Client: What is the target, and where is its binding site?

Consultant: It is a heavy-metal-associated domain-containing protein from Bacteroidota, possibly just one domain of it. The site spans a helix, the neighbouring strands and their connecting loops.

Client: My binder is a nanobody, numbered sequentially rather than by an antibody scheme.

Target: MAKKTFQISGLHCQHCVSKVKNAIQQFEGVNKVLISNENDMVTVEAENIPDIAVLNDLLEDLGSYKLSESS

Starting nanobody: QVQLQESGGGLVQAGGSLRLSCAASGSTDDINIMGWYRQAPGKEREFVATINSFGNPRYADSVKGRFTISRDNAKNTVYLQMNSLKPEDTAVYYCAVELLGYGSWSDEPDYWGQGTQVTVSS

Structure prediction before any mutation:
């Protein structure tokens, strides 16, 4: 089981947090998604972490949410 | 509030099988992760398996290939099929639930069941 943390923009409320968690957790092989208290970091736990481009395609349909590489 | 009721524990000989069940009741609309933990006498509680609402599981290395977690969202029930049981699997098995809510980076369950004893004899 792997973990990867991304930066995220566009999370402004609790409903937004739940939408993003659910969307990513539906992705095949993803077990759990954690979101930081500041709503600026997303950690994905999965057997294989999806590419950031694939995740952003998923999030594009939900709203103005965007992941970027944490570095 | 979420209430958790485990069943299916008991005494079994090594190499045998048991199936644990855990039904959630109460305010179940926000359940995200359901899972199983265990605690043997004199040891810390340890992770066994979890499953998310989309059916994606996670297992501890010590049980991979022997245990299978599954869930019925319509019944708010999680199951643990335990095959090829060993005396080392002897423990109290706890059902646990994490809600979908917003929180800290904590990876800890929000609600726990009372536990069910599993005893594996040689």
């Amino acid at each position: 089981m792997a973990k990867k943390t991304f930066q995220i923009s566009g999370l402004h409320c609790q409903h937004c947090v739940s939408k993003v968690k659910n969307a990513i957790q539906q992705f095949e092989g993803v077990n759990k998604v954690l979101i930081s208290n500041e709503n600026d970091m997303v950690t994905v736990e999965a057997e294989n972490i999806p590419d950031i481009a694939v995740l952003n395609d998923l999030l594009e349909d939900l709203g103005s949410y965007k992941l970027s590489e944490s570095s | 509030q979420v209430q958790l009721q485990e069943s299916g524990g008991g005494l079994v000989q090594a190499g045998g099988s048991l199936r644990l069940s855990c039904a959630a009741s109460g305010s179940t609309d926000d359940i995200n992760i359901m899972g199983w933990y265990r605690q043997a006498p004199g040891k810390e509680r340890e992770f066994v398996a979890t499953i998310n609402s989309f059916g994606n599981p996670r297992y501890a290395d010590s049980v991979k290939g022997r245990f299978t977690i599954s869930r019925d969202n319509a019944k708010n029930t999680v199951y643990l099929q335990m095959n090829s049981l060993k005396p080392e699997d002897t423990a109290v098995y706890y059902c646990a639930v994490e809600l979908l809510g917003y929180g800290s980076w904590s990876d800890e369950p929000d609600y726990w069941g009372q536990g069910t004893q599993v005893t594996v004899s040689s």

Consultant: Every structure and binding effect here is computed, not measured.

Client: Is binding preserved in the L100F/W105Y mutant, with both changes in CDR3?

Consultant: No, predicted binding is reduced. In the starting design, Leu100 rests against the target's helix at Ser18, Lys21 and Asn22, while Trp105 covers its Leu34, Ser36, Met41 and Thr43. The mutant has no reliable pose, and this pairing cannot separate the changes.

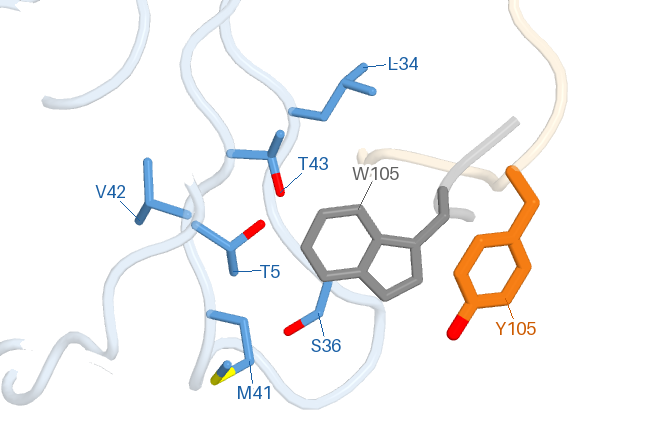
W105Y near target Leu34, Ser36, Met41 and Thr43, with the old side chain gray, the new one orange and target residues blue. In every panel, a dashed line is a polar contact in that particular model; the text follows the consensus of the predictions, so the two can differ.

Client: True or false: N32T, in CDR1, binds less tightly than the starting design.

Consultant: True, as predicted. Asn32 hydrogen-bonds to target Gln25. Threonine is shorter and may not reach, though the mutant's placement is too uncertain to tell.

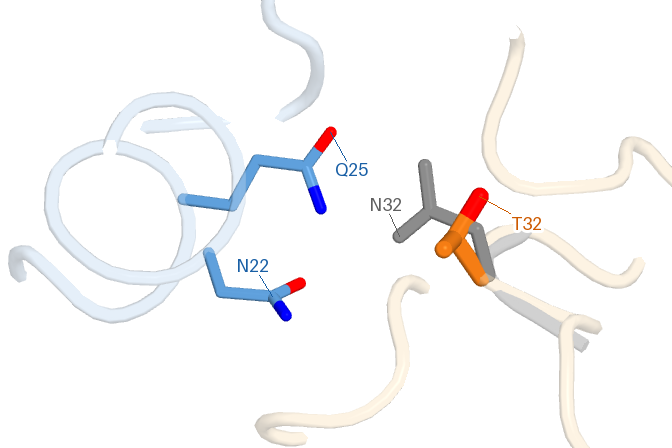
N32T beside target Asn22 and Gln25.

Client: Rate P57S in CDR2: helps, hurts or neutral?

Consultant: It is predicted to hurt. Pro57 only grazes target Met1 and Asn31, and the mutant cannot be placed dependably. Contacts explain little; proline's rigidity may support the loop.

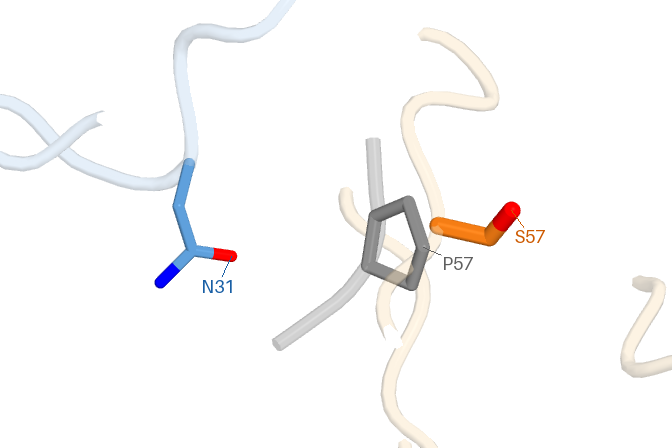
P57S near target Asn31.

Client: Should L100F alone go into affinity maturation?

Consultant: No; it undermines modelled binding. Leucine's fit against target Ser18, Lys21 and Asn22 gives way to an uncertain pose. A rigid ring may suit that helix surface poorly.

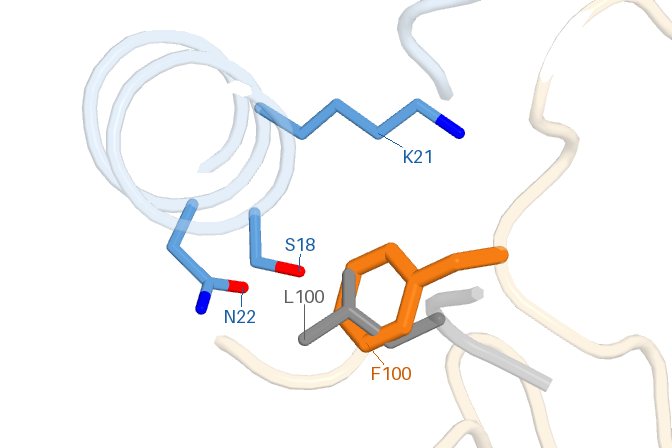
L100F beside target Ser18, Lys21 and Asn22.

Client: Is N56E, in CDR2, likely to make the binder stickier?

Consultant: No, it is predicted to be far less sticky. Asn56 hydrogen-bonds to the target backbone at Gln25, Phe27 and Val30, and its own backbone bonds to Asn31. No convincing pose emerges with glutamate, which is longer and cannot donate side-chain hydrogen bonds to carbonyls.

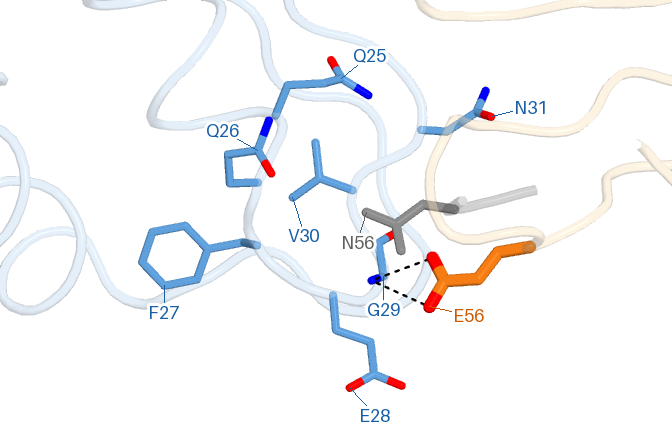
N56E at the target stretch from Gln25 to Asn31.

Client: True or false: W105T would cost the binder some binding.

Consultant: False; predicted binding is about the same. Threonine keeps the contact with target Ser36 but gives up Leu34, Met41 and Thr43, so the tryptophan's broad coverage seems dispensable here. The starting sequence remains the working design.

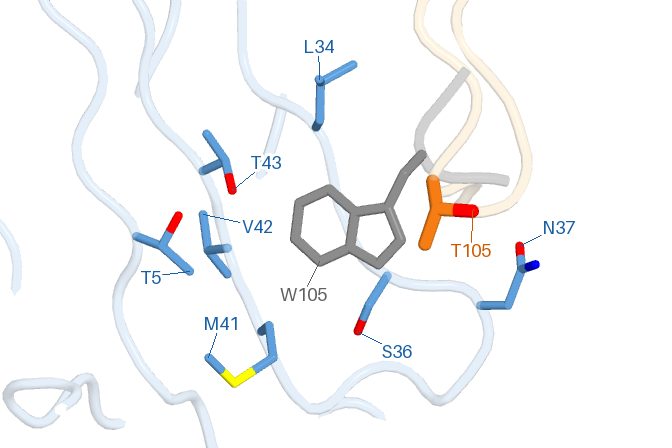
W105T near target Leu34, Ser36, Met41 and Thr43.

Client: Is binding preserved with G101S/G103Q in CDR3?

Consultant: Preserved and improved, by prediction, so this becomes the working design. Gly103 hardly meets the target, whereas Gln103 lies against its Val17 and hydrogen-bonds to its Asn39. Ser101 just brushes target Ser18 and loses Gly101's backbone bond to Lys21, but binder Tyr102 takes up such a bond, leaving target Gln14. Glutamine's polar reach plausibly helps, although neither change is isolated.

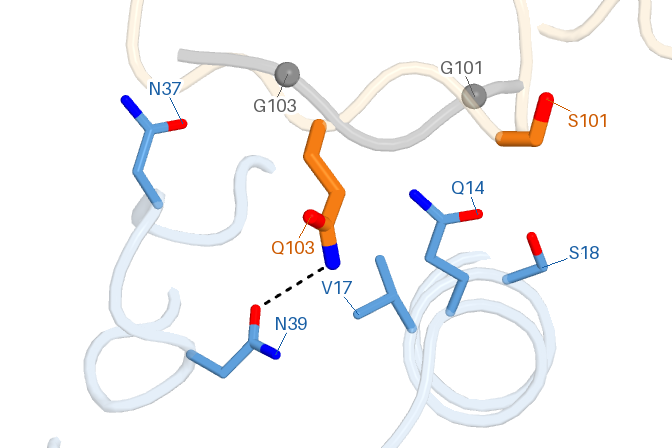
G101S/G103Q near target Val17, Ser18, Asn37 and Asn39.

Client: True or false: N56Q binds less tightly than the working design.

Consultant: True, and the predicted drop is large. Glutamine retains the amide that Asn56 offers to the target backbone at Gln25, Phe27 and Val30, yet yields no trustworthy pose. That suggests length matters as well as chemistry.

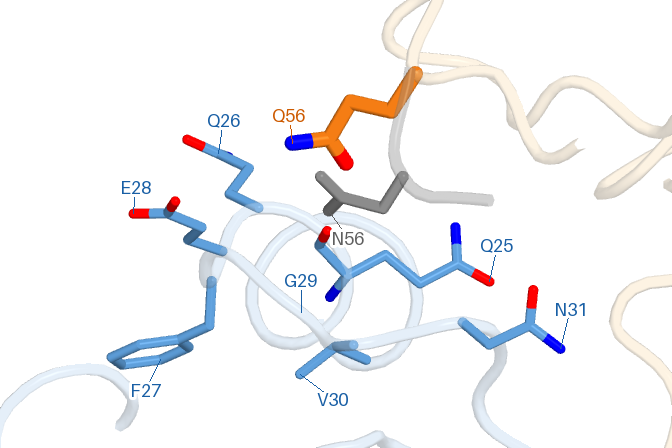
N56Q beside target Gln25, Phe27, Val30 and Asn31.

Client: How would you rate N32T/Q103Y?

Consultant: It hurts badly in the predictions. The changes replace the side chains bonding to target Gln25 and Asn39, and the pose becomes unresolved. N32T is unfavorable alone in the starting design, so tyrosine's share is unclear.

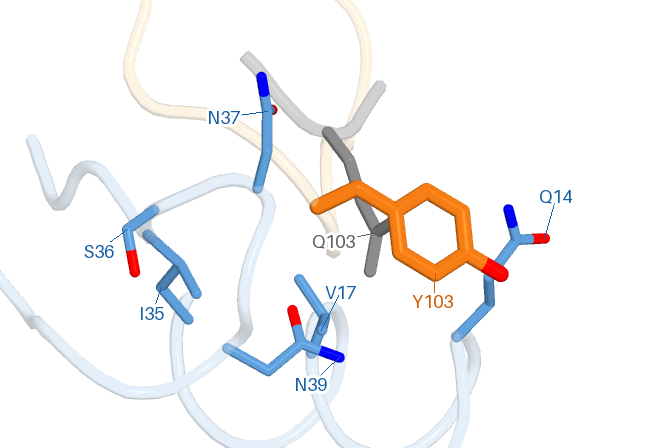
Q103Y near target Val17, Asn37 and Asn39, with the mutant laid onto the earlier design's pose.

Client: Should F54N/R58K, in CDR2, go into affinity maturation?

Consultant: No; it is expected to weaken binding. Lys58 preserves Arg58's salt bridge to target Glu45. Phe54 lies across target Asn22, Gln25 and Gln26, whereas Asn54 touches Gln26 and bonds to Gln25's backbone. Binder Asn52 and Asn56 lose their bonds to that backbone, and Thr50 loses one to target Asn31. A disturbed network may be responsible, but either change could contribute.

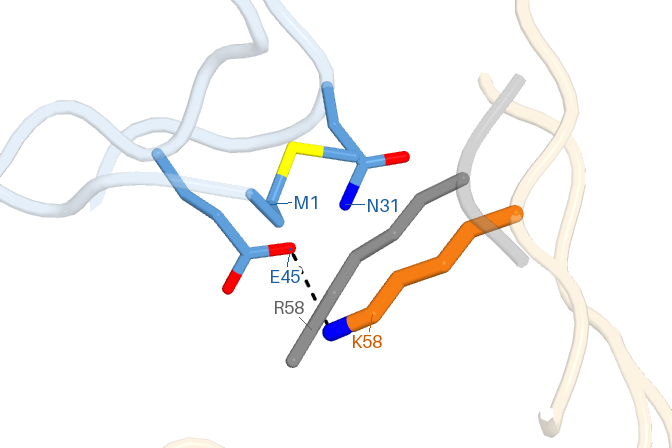
R58K beside target Met1, Asn31 and Glu45.

Client: Would N56Y make it stickier?

Consultant: No, less sticky, going by the predictions. Tyrosine leans on target Gly29 and Val30 but makes none of asparagine's backbone bonds. Binder Thr50 and Asn52 also lose bonds, to target Asn31 and Gln25 respectively. Bulk seems a poor substitute for a short amide.

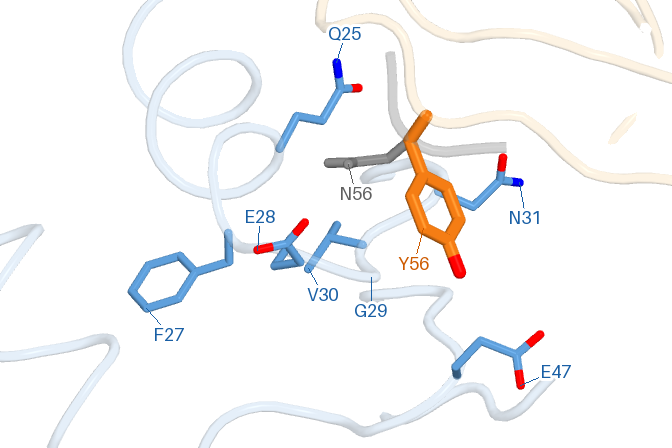
N56Y near target Gln25, Phe27, Gly29 and Val30.

Client: True or false: L100W would cost some binding.

Consultant: True, modelled binding falls. Tryptophan keeps target Lys21 and bonds to Val33's backbone, but leaves Ser18 and Asn22. The binder shifts, gaining other CDR3 contacts while losing bonds from its Thr50 and Asn56 to target Asn31, and from Tyr102 to Lys21. Like phenylalanine, it may be too bulky here.

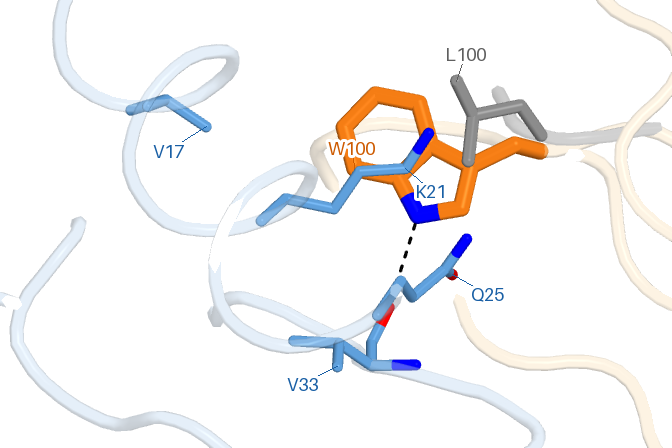
L100W near target Val17, Lys21, Gln25 and Val33, with the old binder laid onto the new pose.

Client: Is binding preserved with T50N in CDR2?

Consultant: Yes, and predicted to improve greatly, making this the working design. Both threonine and asparagine hydrogen-bond to target Asn31, and binder Glu98 loses some packing against target Lys32, so the contacts don't explain the gain. The longer amide might offer better bonding geometry.

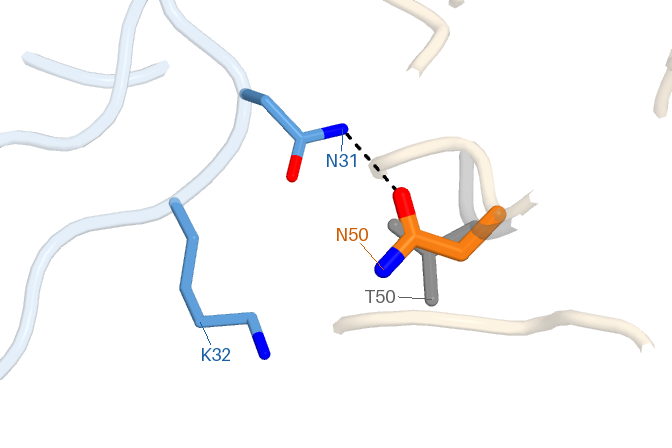
T50N beside target Asn31 and Lys32.

Client: True or false: F54T binds less tightly than the working design.

Consultant: True, far less tightly by prediction. Like asparagine there, threonine touches target Gln26 and bonds to Gln25's backbone, while binder Asn52 and Asn56 lose that partner. Asn56 picks up target Gly29 instead. Small polar residues may compete with their neighbours while giving up the ring's coverage of the helix.

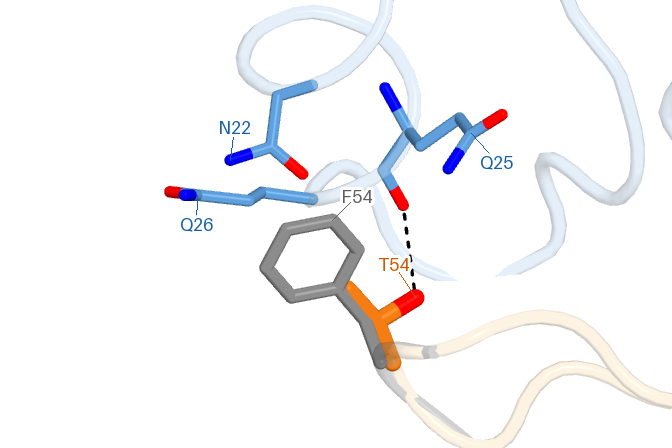
F54T beside target Asn22, Gln25 and Gln26.

Client: Does F54Y/L100I help, hurt or make no difference?

Consultant: It is computed to hurt. Tyr54 keeps target Gln25 and Gln26 but loses Asn22. Ile100 retains leucine's contacts, and binder Ser101 gains a backbone bond to target Gln14. The added hydroxyl or altered branching may fit less well; the pairing cannot say which.

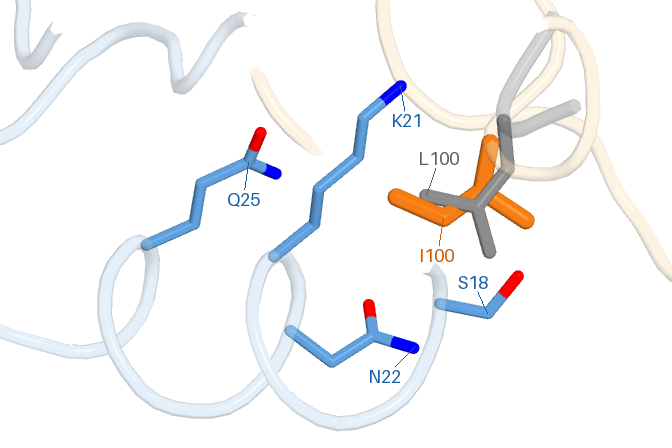
L100I beside target Ser18, Lys21, Asn22 and Gln25.

Client: Should S104N, in CDR3, go into affinity maturation?

Consultant: Yes; it boosts predicted binding and joins the working design. Ser104 only skims target Ile35 and Asn37, whereas asparagine hydrogen-bonds to Lys21, its carbonyl being a natural partner for lysine's amino group. Binder Gln103 also gains a bond to target Ser36's backbone and contact with Asn37, suggesting a better-seated loop.

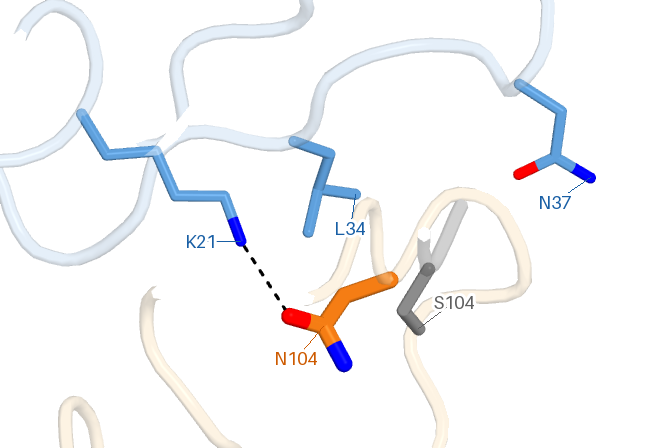
S104N near target Lys21, Leu34 and Asn37.

Client: Is L99V, in CDR3, likely to make it stickier?

Consultant: No, it is expected to be less sticky. Leu99 has only a glancing contact with target Lys21, and valine has no consistent one. That explains little; leucine may help shape the loop.

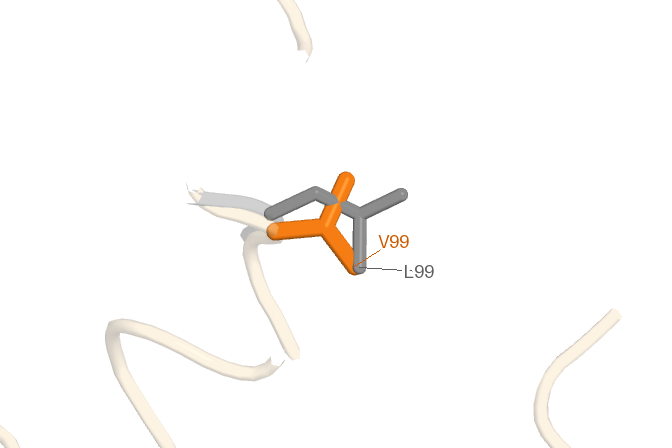
L99V, with no target residue close enough to draw.

Client: Which design is best overall?

Consultant: The one carrying T50N/G101S/G103Q/S104N, predicted to bind far better than the start, with a confidently modelled interface.

Its sequence: QVQLQESGGGLVQAGGSLRLSCAASGSTDDINIMGWYRQAPGKEREFVANINSFGNPRYADSVKGRFTISRDNAKNTVYLQMNSLKPEDTAVYYCAVELLSYQNWSDEPDYWGQGTQVTVSS

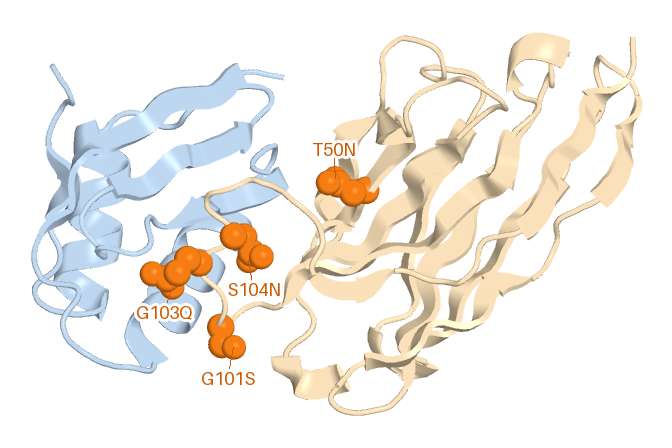
The final complex, with the target pale blue, the binder pale orange and side chains differing from the start as orange spheres.

Client: What does this target want from a binder?

Consultant: The predictions favor short amides around the target's Gln25-to-Asn31 stretch: binder Asn32, Asn50, Asn52 and especially Asn56. Against the helix, they favor Phe54 and the moderately sized Leu100. In CDR3, they favor Asn104 for target Lys21 and Gln103, alongside Ser101, for the Ile35-to-Asn39 stretch.

Binder Arg58 pairs with target Glu45, and Glu98 and Asp107 with Lys32, though their individual worth is untested. Position 105 tolerates threonine, while Pro57 and Leu99 seem worth keeping despite scant contact. The predictions disfavor longer side chains at 56, aromatic rings at 100, small polar residues at 54 and threonine at 32.